# Designing an antibody against a Riemerella DNA-packaging protein

The target, a DNA-packaging protein from Riemerella, or possibly one domain of it: MRISKQLKEKLRPDKIKSALCLELDISRSTLNRWLSKENDKIANLIVIDAINKITGLTQEEIFEKKQK

The starting antibody Fv: VH: QVKLVESGGGVVQPGRSLRLSCEASGFTSDYYIIHWVRQAPGKGLEWVAVISGAEDRTYYADSVKGRFTISRDNSKNTVFMQMDSLRAEDTAVYYCHRFRRFDDDPLSYWGQGTLVTVSS VL: DIQMTQSPSTLSASVGDRVTITCRASQSILIWVAWYQQKAGKAPKLLIYKASSLFSGVPSRFSGSGSETDFTLTISSLQPDDVATYYCQQVNSYPLTFGQGTKVEIK

Here is the predicted structure of the unmutated complex.
């Protein structure tokens, strides 16, 4: 399971990453690891809800579509 | 190091109110997440409520929803739980618990608990 | 709400025995389970988080395994200091429900 380019772009600003870490109570190190190589950890309803609140992205927009 | 101390427990009659405090020290952020967990005498652990996030979002177990309210005062490094309309089944030791449940470093800290007894 | 069914309720074993406690979630919680030890009159202590990660300061005889719905806490060689009640907790979604507990005793 891979995260979309759209999510990567929405999370590029440091302030957005910091807001998400505060919402989920995780370290920046943990978030960066989830984004780089542990994308399956993002597939949790609380995490998806937090991403939606912070970025506006829907569940369908968070993950890469299966076309490649 | 992080330390949590609960206070405000006591003996009260049904229908009355009580306010618990969880005073924290050693935290580096004003928006740390605190859970309340209770344990009735001789019984298991029950998750009660949480205050979390930058907007002090709160969630409650159905057994206390509408009667218990969590708030935070960062100037005192304290999380409060206001308990209204107390019932006999609310009798328990109440713990506050710091826990980063999704993080690689869970930073689990428990207070020693404060006893609430609801009895005529 | 997610139910956590813990078994057995009470377990009696000898020093040195391998002890296994199980916890089953009513729906998938991926790896989001924590295990706690509680001795009489004291606050709980975290043992295991993320199903299999050992918390700092916990003896290596404790281990956790499982994913999705079925989880196990194992004590490889029971010691007298391990007499306590053990709880699992799902930490996937609110409310963060606990199992009923397992009281471990020495014969």
């Amino acid at each position: 399971m891979r995260i979309s380019k759209q999510l990567k772009e929405k999370l590029r600003p440091d302030k957005i990453k910091s807001a998400l870490c505060l919402e989920l109570d995780i370290s920046r190190s943990t978030l960066n690891r989830w984004l780089s190589k542990e994308n399956d950890k993002i597939a949790n309803l609380i995490v998806i809800d937090a991403i939606n609140k912070i970025t506006g992205l829907t569940q369908e927009e968070i993950f890469e579509k299966k076309q490649k | 190091q992080v330390k949590l101390v609960e206070s405000g427990g006591g003996v009260v009659q049904p229908g009355r109110s009580l306010r618990l405090s969880c005073e924290a020290s050693g935290f580096t952020s004003d928006y740390y997440i605190i859970h309340w967990v209770r344990q009735a005498p001789g019984k298991g652990l029950e998750w009660v409520a949480v205050i979390s996030g930058a907007e002090d979002r709160t969630y409650y177990a159905d057994s206390v929803k509408g009667r218990f309210t969590i708030s935070r005062d960062n100037s005192k490094n304290t999380v409060f739980m206001q308990m209204d309309s107390l019932r006999a089944e609310d009798t328990a030791v109440y713990y506050c618990h710091r826990f980063r449940r999704f993080d690689d470093d869970p930073l689990s800290y428990w207070g020693q608990g404060t006893l609430v007894t609801v009895s005529s | 709400d997610i139910q956590m069914t813990q078994s057995p309720s009470t377990l009696s074993a000898s020093v040195g025995d391998r002890v296994t406690i199980t916890c089953r979630a009513s729906q998938s919680i991926l790896i989001w389970v924590a295990w706690y030890q509680q001795k009489a009159g004291k606050a709980p202590k975290l043992l295991i988080y993320k199903a299999s990660s050992l918390f700092s300061g916990v003896p290596s005889r404790f281990s956790g395994s499982g994913s999705e719905t079925d989880f196990t806490l194992t004590i490889s060689s029971l010691q007298p200091d391990d007499v306590a009640t053990y709880y699992c907790q799902q930490v996937n979604s609110y409310p963060l429900t606990f199992g009923q507990g397992t009281k471990v005793e020495i014969k």

The site combines helical residues (L22 to L24, T30, R33, W34, L45 to V47, D49, K53 and I54) with loop residues (D25 to S27, K41, A43 and N44). Antibody residues carry H: or L: for the heavy or light chain and are numbered sequentially along each chain. Residues without a prefix belong to the target. Every structure and outcome here is computed, and none is measured.

## CDR-H3 and the surrounding loops

What does H:R57→Y/H:D104→P/L:S93→T do to the starting design?

Result: The mutant comes out far behind in the prediction. In the starting design, H:R57 in CDR-H2 forms a salt bridge with E23 and lies against K53, a like charge. H:D104 in CDR-H3 hydrogen-bonds to T30 and pairs with R33, while L:S93 only grazes I46. Tyrosine and proline cannot supply those salt bridges, a plausible cause, but the mutant has no reliable modelled pose to confirm it.

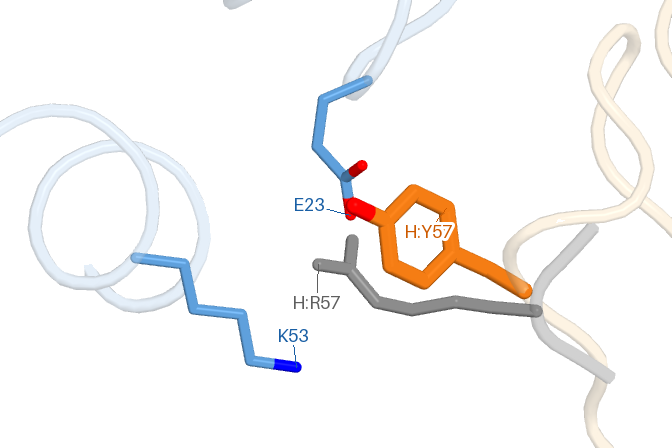
H:R57→Y near E23 and K53, overlaid on the earlier pose, with the old side chain gray, the new one orange and target residues blue. Only one of the repeated predictions is pictured each time, with dashes for its possible hydrogen bonds; the discussion ignores those that don't recur across predictions.

How does H:G53→Q/H:D103→S fare?

Result: Predicted affinity falls sharply. H:D103 in CDR-H3 rests on I26 and hydrogen-bonds to T30 and to the backbone and side chain of S27. Serine is shorter and uncharged, so it may not sustain this network. Glutamine also adds bulk in CDR-H2, where H:G53 skims L22 and E23. The model cannot place this mutant with confidence.

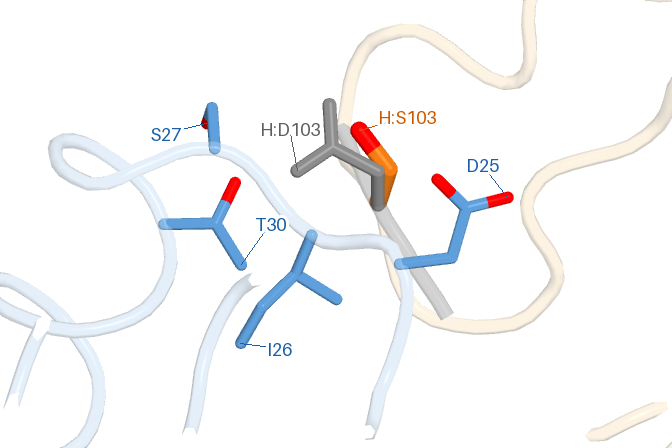
H:D103→S beside D25, I26, S27 and T30, overlaid on the earlier pose.

What is the effect of H:S29→P/H:R100→Y?

Result: The pair is predicted to be strongly deleterious, and no dependable pose emerges. H:R100 in CDR-H3 lies against D25 and I26, with a salt bridge to D25 and a hydrogen bond to its backbone. Tyrosine gives up the charge. H:S29 hardly reaches L22, but proline could reshape CDR-H1, so either mutation may be responsible.

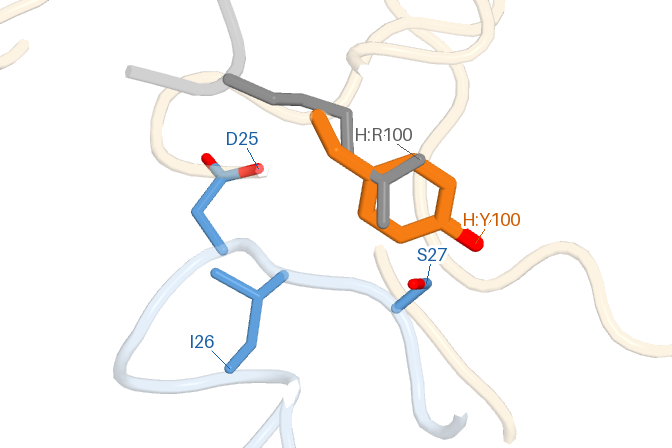
H:R100→Y with D25, I26 and S27.

What happens with H:R100→K/H:D104→L/L:S93→T?

Result: This mutant is predicted to bind far more weakly. Lysine keeps a positive charge for D25 but lacks arginine's broad, flat hydrogen-bonding group. Leucine is close to aspartate in size, yet offers nothing polar to T30 or R33. The pose is uncertain, so these are inferences, and the part played by L:T93 is unknown.

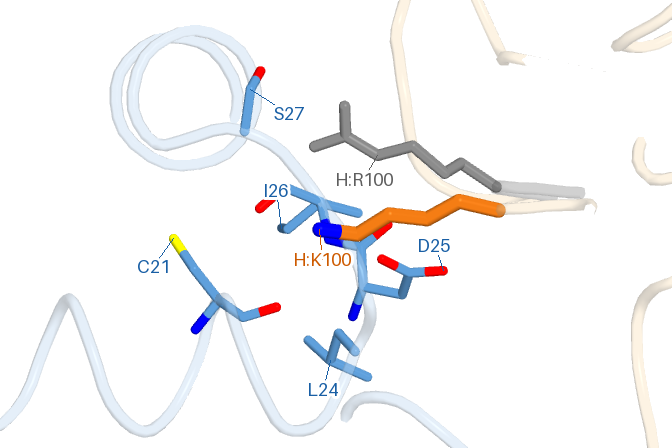
H:R100→K near L24, D25, I26 and S27, overlaid on the earlier pose.

Where does H:Y59→V/H:F102→I leave the design?

Result: Far behind in the prediction, without a trustworthy pose. H:F102 in CDR-H3 nestles against W34, N44 and I46. Isoleucine is also hydrophobic, but its branched shape may fill this space less well than a flat ring. Valine removes another ring in CDR-H2, where H:Y59 just brushes K53.

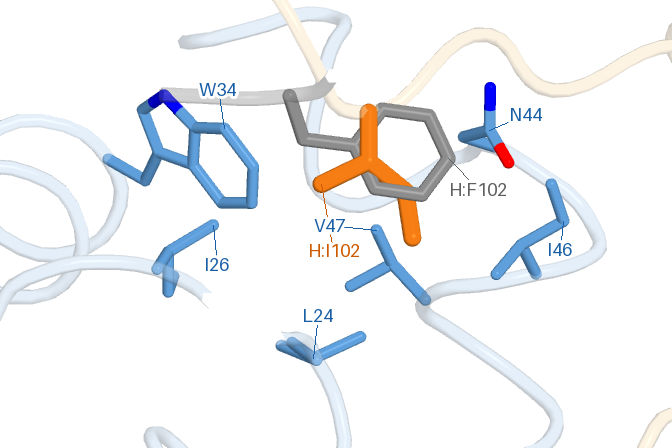
H:F102→I among L24, I26, W34, N44, I46 and V47.

## CDR-H1, the light chain and CDR-H3

What comes of H:I33→R/L:I31→Y?

Result: The combination is predicted to be about neutral. H:R33 in CDR-H1 keeps isoleucine's contact with D25 and adds a hydrogen bond to the E23 backbone. L:Y31 in CDR-L1 still leans on K41 and now hydrogen-bonds to its backbone and to D40. H:D104 also gains contacts with T30 and R33.

However, H:R100 loses its salt bridge and hydrogen bond to D25, H:Y31 leaves L22, and L:K50 ends up near the like charge of K41. Gains and losses appear to cancel, and the starting design remains the best design so far.

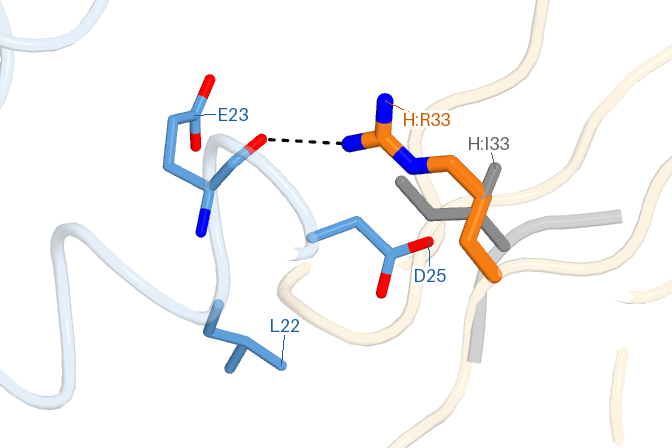
H:I33→R next to L22, E23 and D25.

How does the prediction respond to H:S29→T/H:F102→H/H:D103→Q?

Result: The modelled interface deteriorates severely, leaving no credible pose. Histidine keeps a ring at H:102 but brings polarity to the largely hydrophobic surface of W34 and I46. Glutamine at H:103 is longer than aspartate and neutral, so it may miss S27 and T30. The mutation at H:29, on the fringe near L22, looks milder but cannot be judged separately.

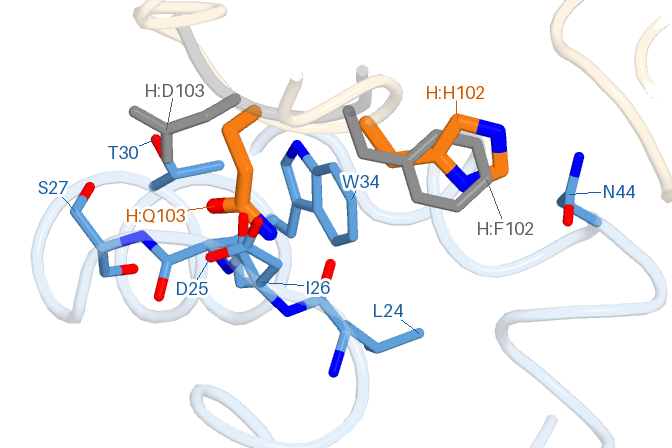
H:F102→H/H:D103→Q with I26, S27, T30, W34 and N44, overlaid on the earlier pose.

What follows from H:G53→P/H:D103→G?

Result: Predicted binding is much weaker, and the antibody's placement is unresolved. Glycine removes the side chain that H:D103 offers to S27 and T30. Proline at H:53 restricts a backbone that glycine leaves flexible beside L22 and E23. Either could disturb its loop.

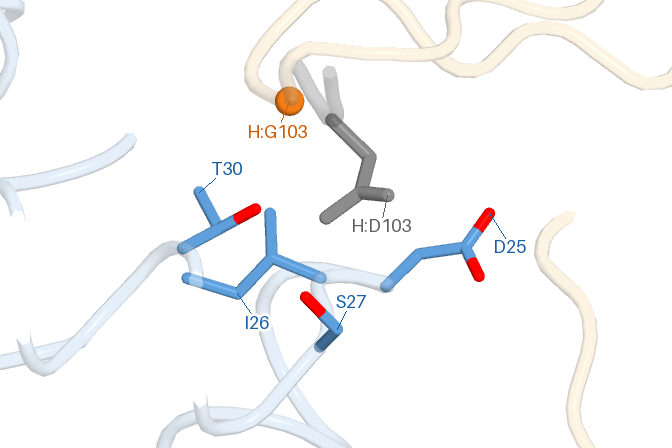
H:D103→G alongside D25, I26, S27 and T30.

What does H:I33→K/L:V91→Y bring?

Result: The mutant comes out ahead in the prediction and becomes the best design so far. H:K33 lies against D25 as isoleucine does, without a modelled salt bridge. In CDR-L3, L:V91 has no lasting target contact, whereas L:Y91 hydrogen-bonds to N44 through its own backbone. The ring may therefore help indirectly, by positioning the loop.

Elsewhere, H:S52 gains a hydrogen bond to E23, H:D104 settles against T30 with a backbone hydrogen bond, and H:R57 no longer holds its charge close to K53. The contact of H:R100 with I26 and the bond from L:N92 to N44 disappear. Neither mutation can be credited alone.

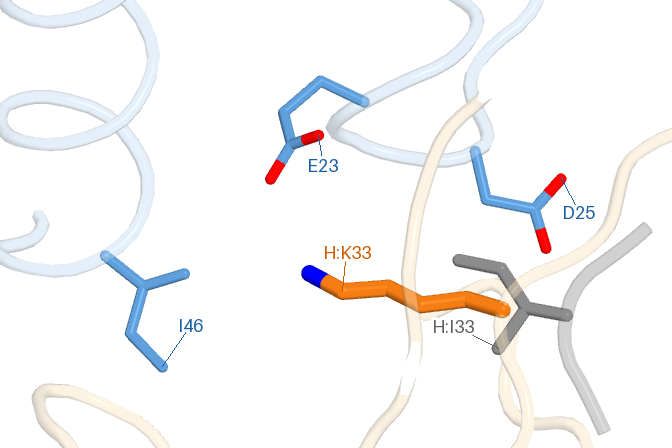
H:I33→K with E23, D25 and I46.

## CDR-H3

With H:K33 and L:Y91 carried forward, what does H:R98→N/H:D103→W do?

Result: Predicted affinity drops steeply, and the model finds no convincing pose. Asparagine cannot replace the salt bridge from H:R98 to D25. Tryptophan puts a large ring system where a small carboxylate meets S27 and T30. Like the other replacements of H:D103, it probably breaks that hydrogen-bond network.

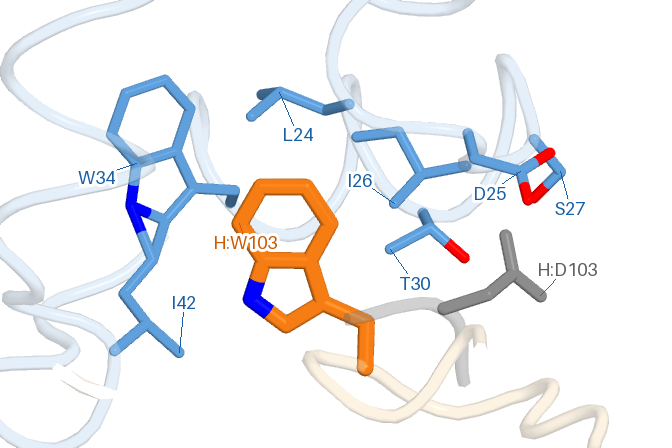
H:D103→W amid D25, I26, S27, T30 and W34.

How does H:R100→Y/H:D104→E compare with the best design so far?

Result: It comes out far behind in the prediction, despite new contacts. At this stage H:R100 simply rests against D25, and tyrosine extends that contact to I26 and S27. H:E104 keeps the salt bridge to R33, adds one to K41 and hydrogen-bonds to W34.

But aspartate's backbone hydrogen bond and close fit to T30 are gone, and H:F102 loses touch with L24. The longer acid or the new ring may pull CDR-H3 out of position, which suggests that the loop's fit matters more than added contacts.

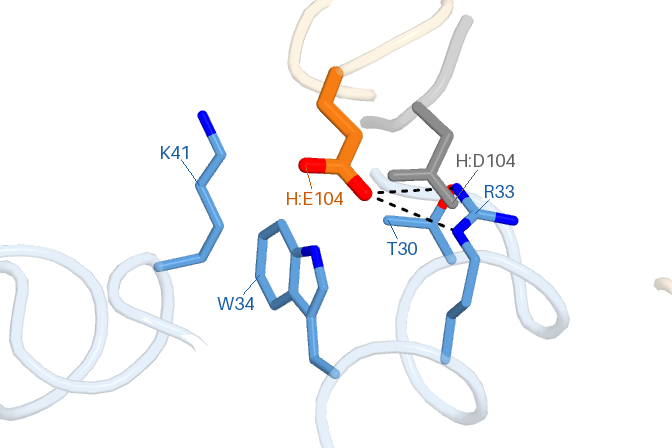
H:D104→E with T30, R33, W34 and K41.

## CDR-H1 and CDR-L3

What changes with H:K33→Q/L:L96→G?

Result: This mutant is predicted to bind more tightly and takes over as the best design so far. H:Q33 stays against D25 and adds a hydrogen bond to the E23 backbone, so a positive charge seems unnecessary here. Arginine makes that bond too in a mutant with no net gain, so the bond alone does not guarantee improvement. Glycine at L:96 gives up a faint contact with I46 and might let CDR-L3 settle differently.

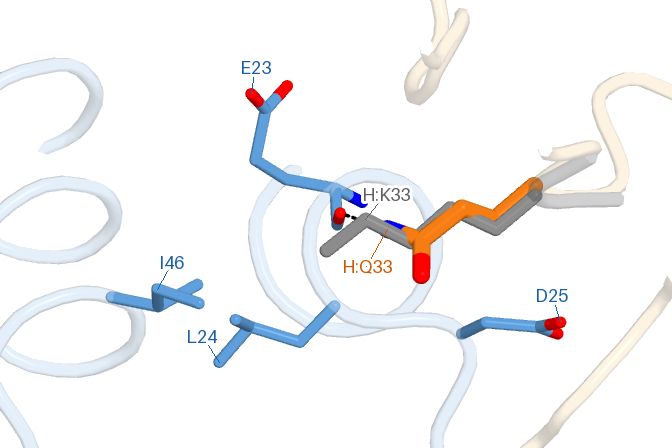
H:K33→Q beside E23, L24, D25 and I46.

What is the outcome of adding H:Y32→K/H:F99→W/L:S93→A?

Result: The modelled interface improves, and all three mutations are carried forward. H:K32 only just reaches D25, which tyrosine does not steadily contact. Neither ring at H:99 has a stable target contact, and L:A93 lies against L45 as serine does. A nonpolar methyl may suit L45, and lysine may favor the acidic surroundings, but the contacts do not really explain the gain.

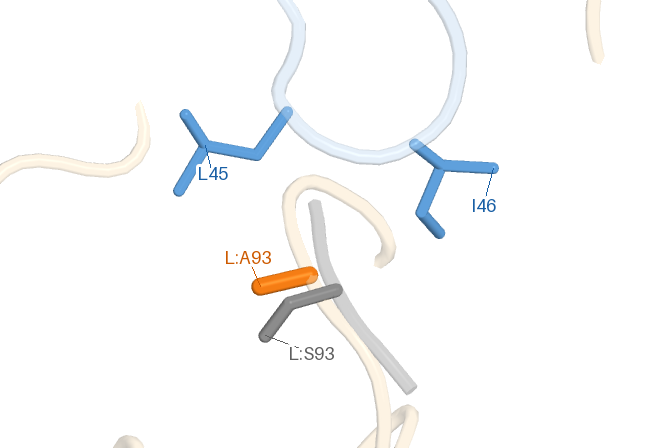
L:S93→A next to L45 and I46.

## CDR-H2 and CDR-L1

What does the model make of H:S52→R/L:W32→A?

Result: The pair is predicted to be deleterious and is not kept. H:S52 by now has only a glancing contact with E23, whereas arginine lies against E23 and A50 and forms salt bridges with E23 and D49.

In CDR-L1, L:W32 covers K41 and N44 and hydrogen-bonds to the A43 backbone, while alanine merely grazes N44. L:N92 gains contact with N44 but loses a hydrogen bond to the L45 backbone. Losing the tryptophan probably outweighs the new salt bridges, though arginine is not tested alone.

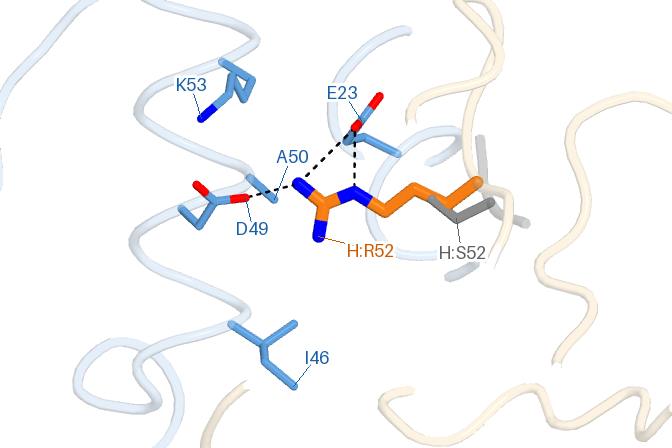
H:S52→R among E23, I46, D49, A50 and K53.

And what about H:R57→L/H:Y59→F?

Result: Predicted affinity falls, and the best design so far stands. Leucine preserves the contacts of H:R57 with E23 and K53 but loses the salt bridge to E23. H:Y59 now hydrogen-bonds to D49, and phenylalanine, lacking the hydroxyl, makes no steady contact. This charged helical surface appears to prefer polar partners.

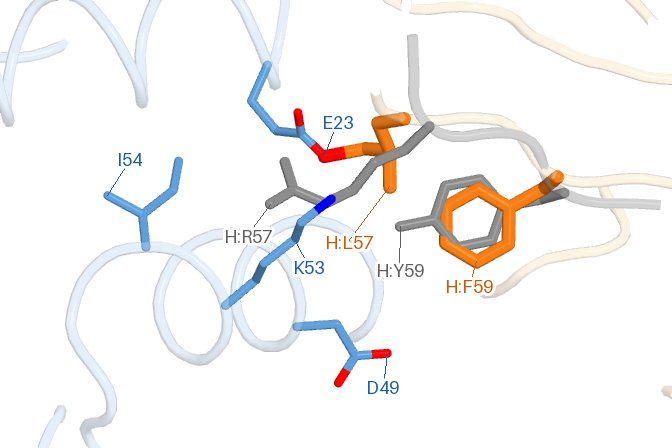
H:R57→L/H:Y59→F facing E23, D49, K53 and I54.

## The whole interface

The best design overall carries H:Y32→K/H:I33→Q/H:F99→W/L:V91→Y/L:S93→A/L:L96→G. It comes out far ahead of the start in the prediction, and its interface is modelled with confidence.

Its sequence: VH: QVKLVESGGGVVQPGRSLRLSCEASGFTSDYKQIHWVRQAPGKGLEWVAVISGAEDRTYYADSVKGRFTISRDNSKNTVFMQMDSLRAEDTAVYYCHRWRRFDDDPLSYWGQGTLVTVSS VL: DIQMTQSPSTLSASVGDRVTITCRASQSILIWVAWYQQKAGKAPKLLIYKASSLFSGVPSRFSGSGSETDFTLTISSLQPDDVATYYCQQYNAYPGTFGQGTKVEIK

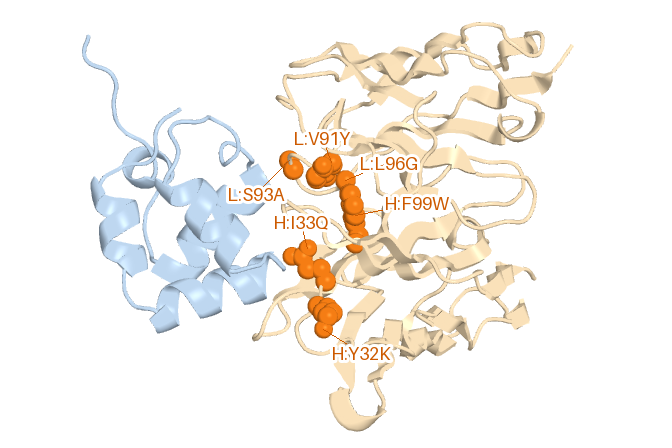
The final complex, with the target pale blue, the antibody pale orange and side chains that differ from the start as orange spheres.

What does this target want from a binder?

The predictions favor keeping the contact residues of CDR-H3. H:F102 supplies a nonpolar ring against L24, W34, N44, I46 and V47. Short acids at H:103 and H:104 engage S27, T30 and R33, and arginines at H:98 and H:100 meet D25, the former through a salt bridge.

Around this core, they favor a neutral amide at H:33 for D25 and the E23 backbone, arginine at H:57 for E23, and a tyrosine hydroxyl at H:59 for D49. In the light chain, L:W32 covers the K41 to N44 loop. L:Y91 and L:N92 make backbone hydrogen bonds along N44 to I46, while a small L:A93 and an aromatic L:Y94 rest on L45 and I46.

The predictions argue against replacing H:R100, H:F102, H:D103 or H:D104, even with similar residues, and against shrinking L:W32 or stripping the polar groups from H:57 and H:59. Because every mutant combines mutations, these preferences are inferred from groups of changes. The predicted gains come from adjusting CDR-H1, CDR-L3 and the noncontacting H:99 while the core side chains stay in place.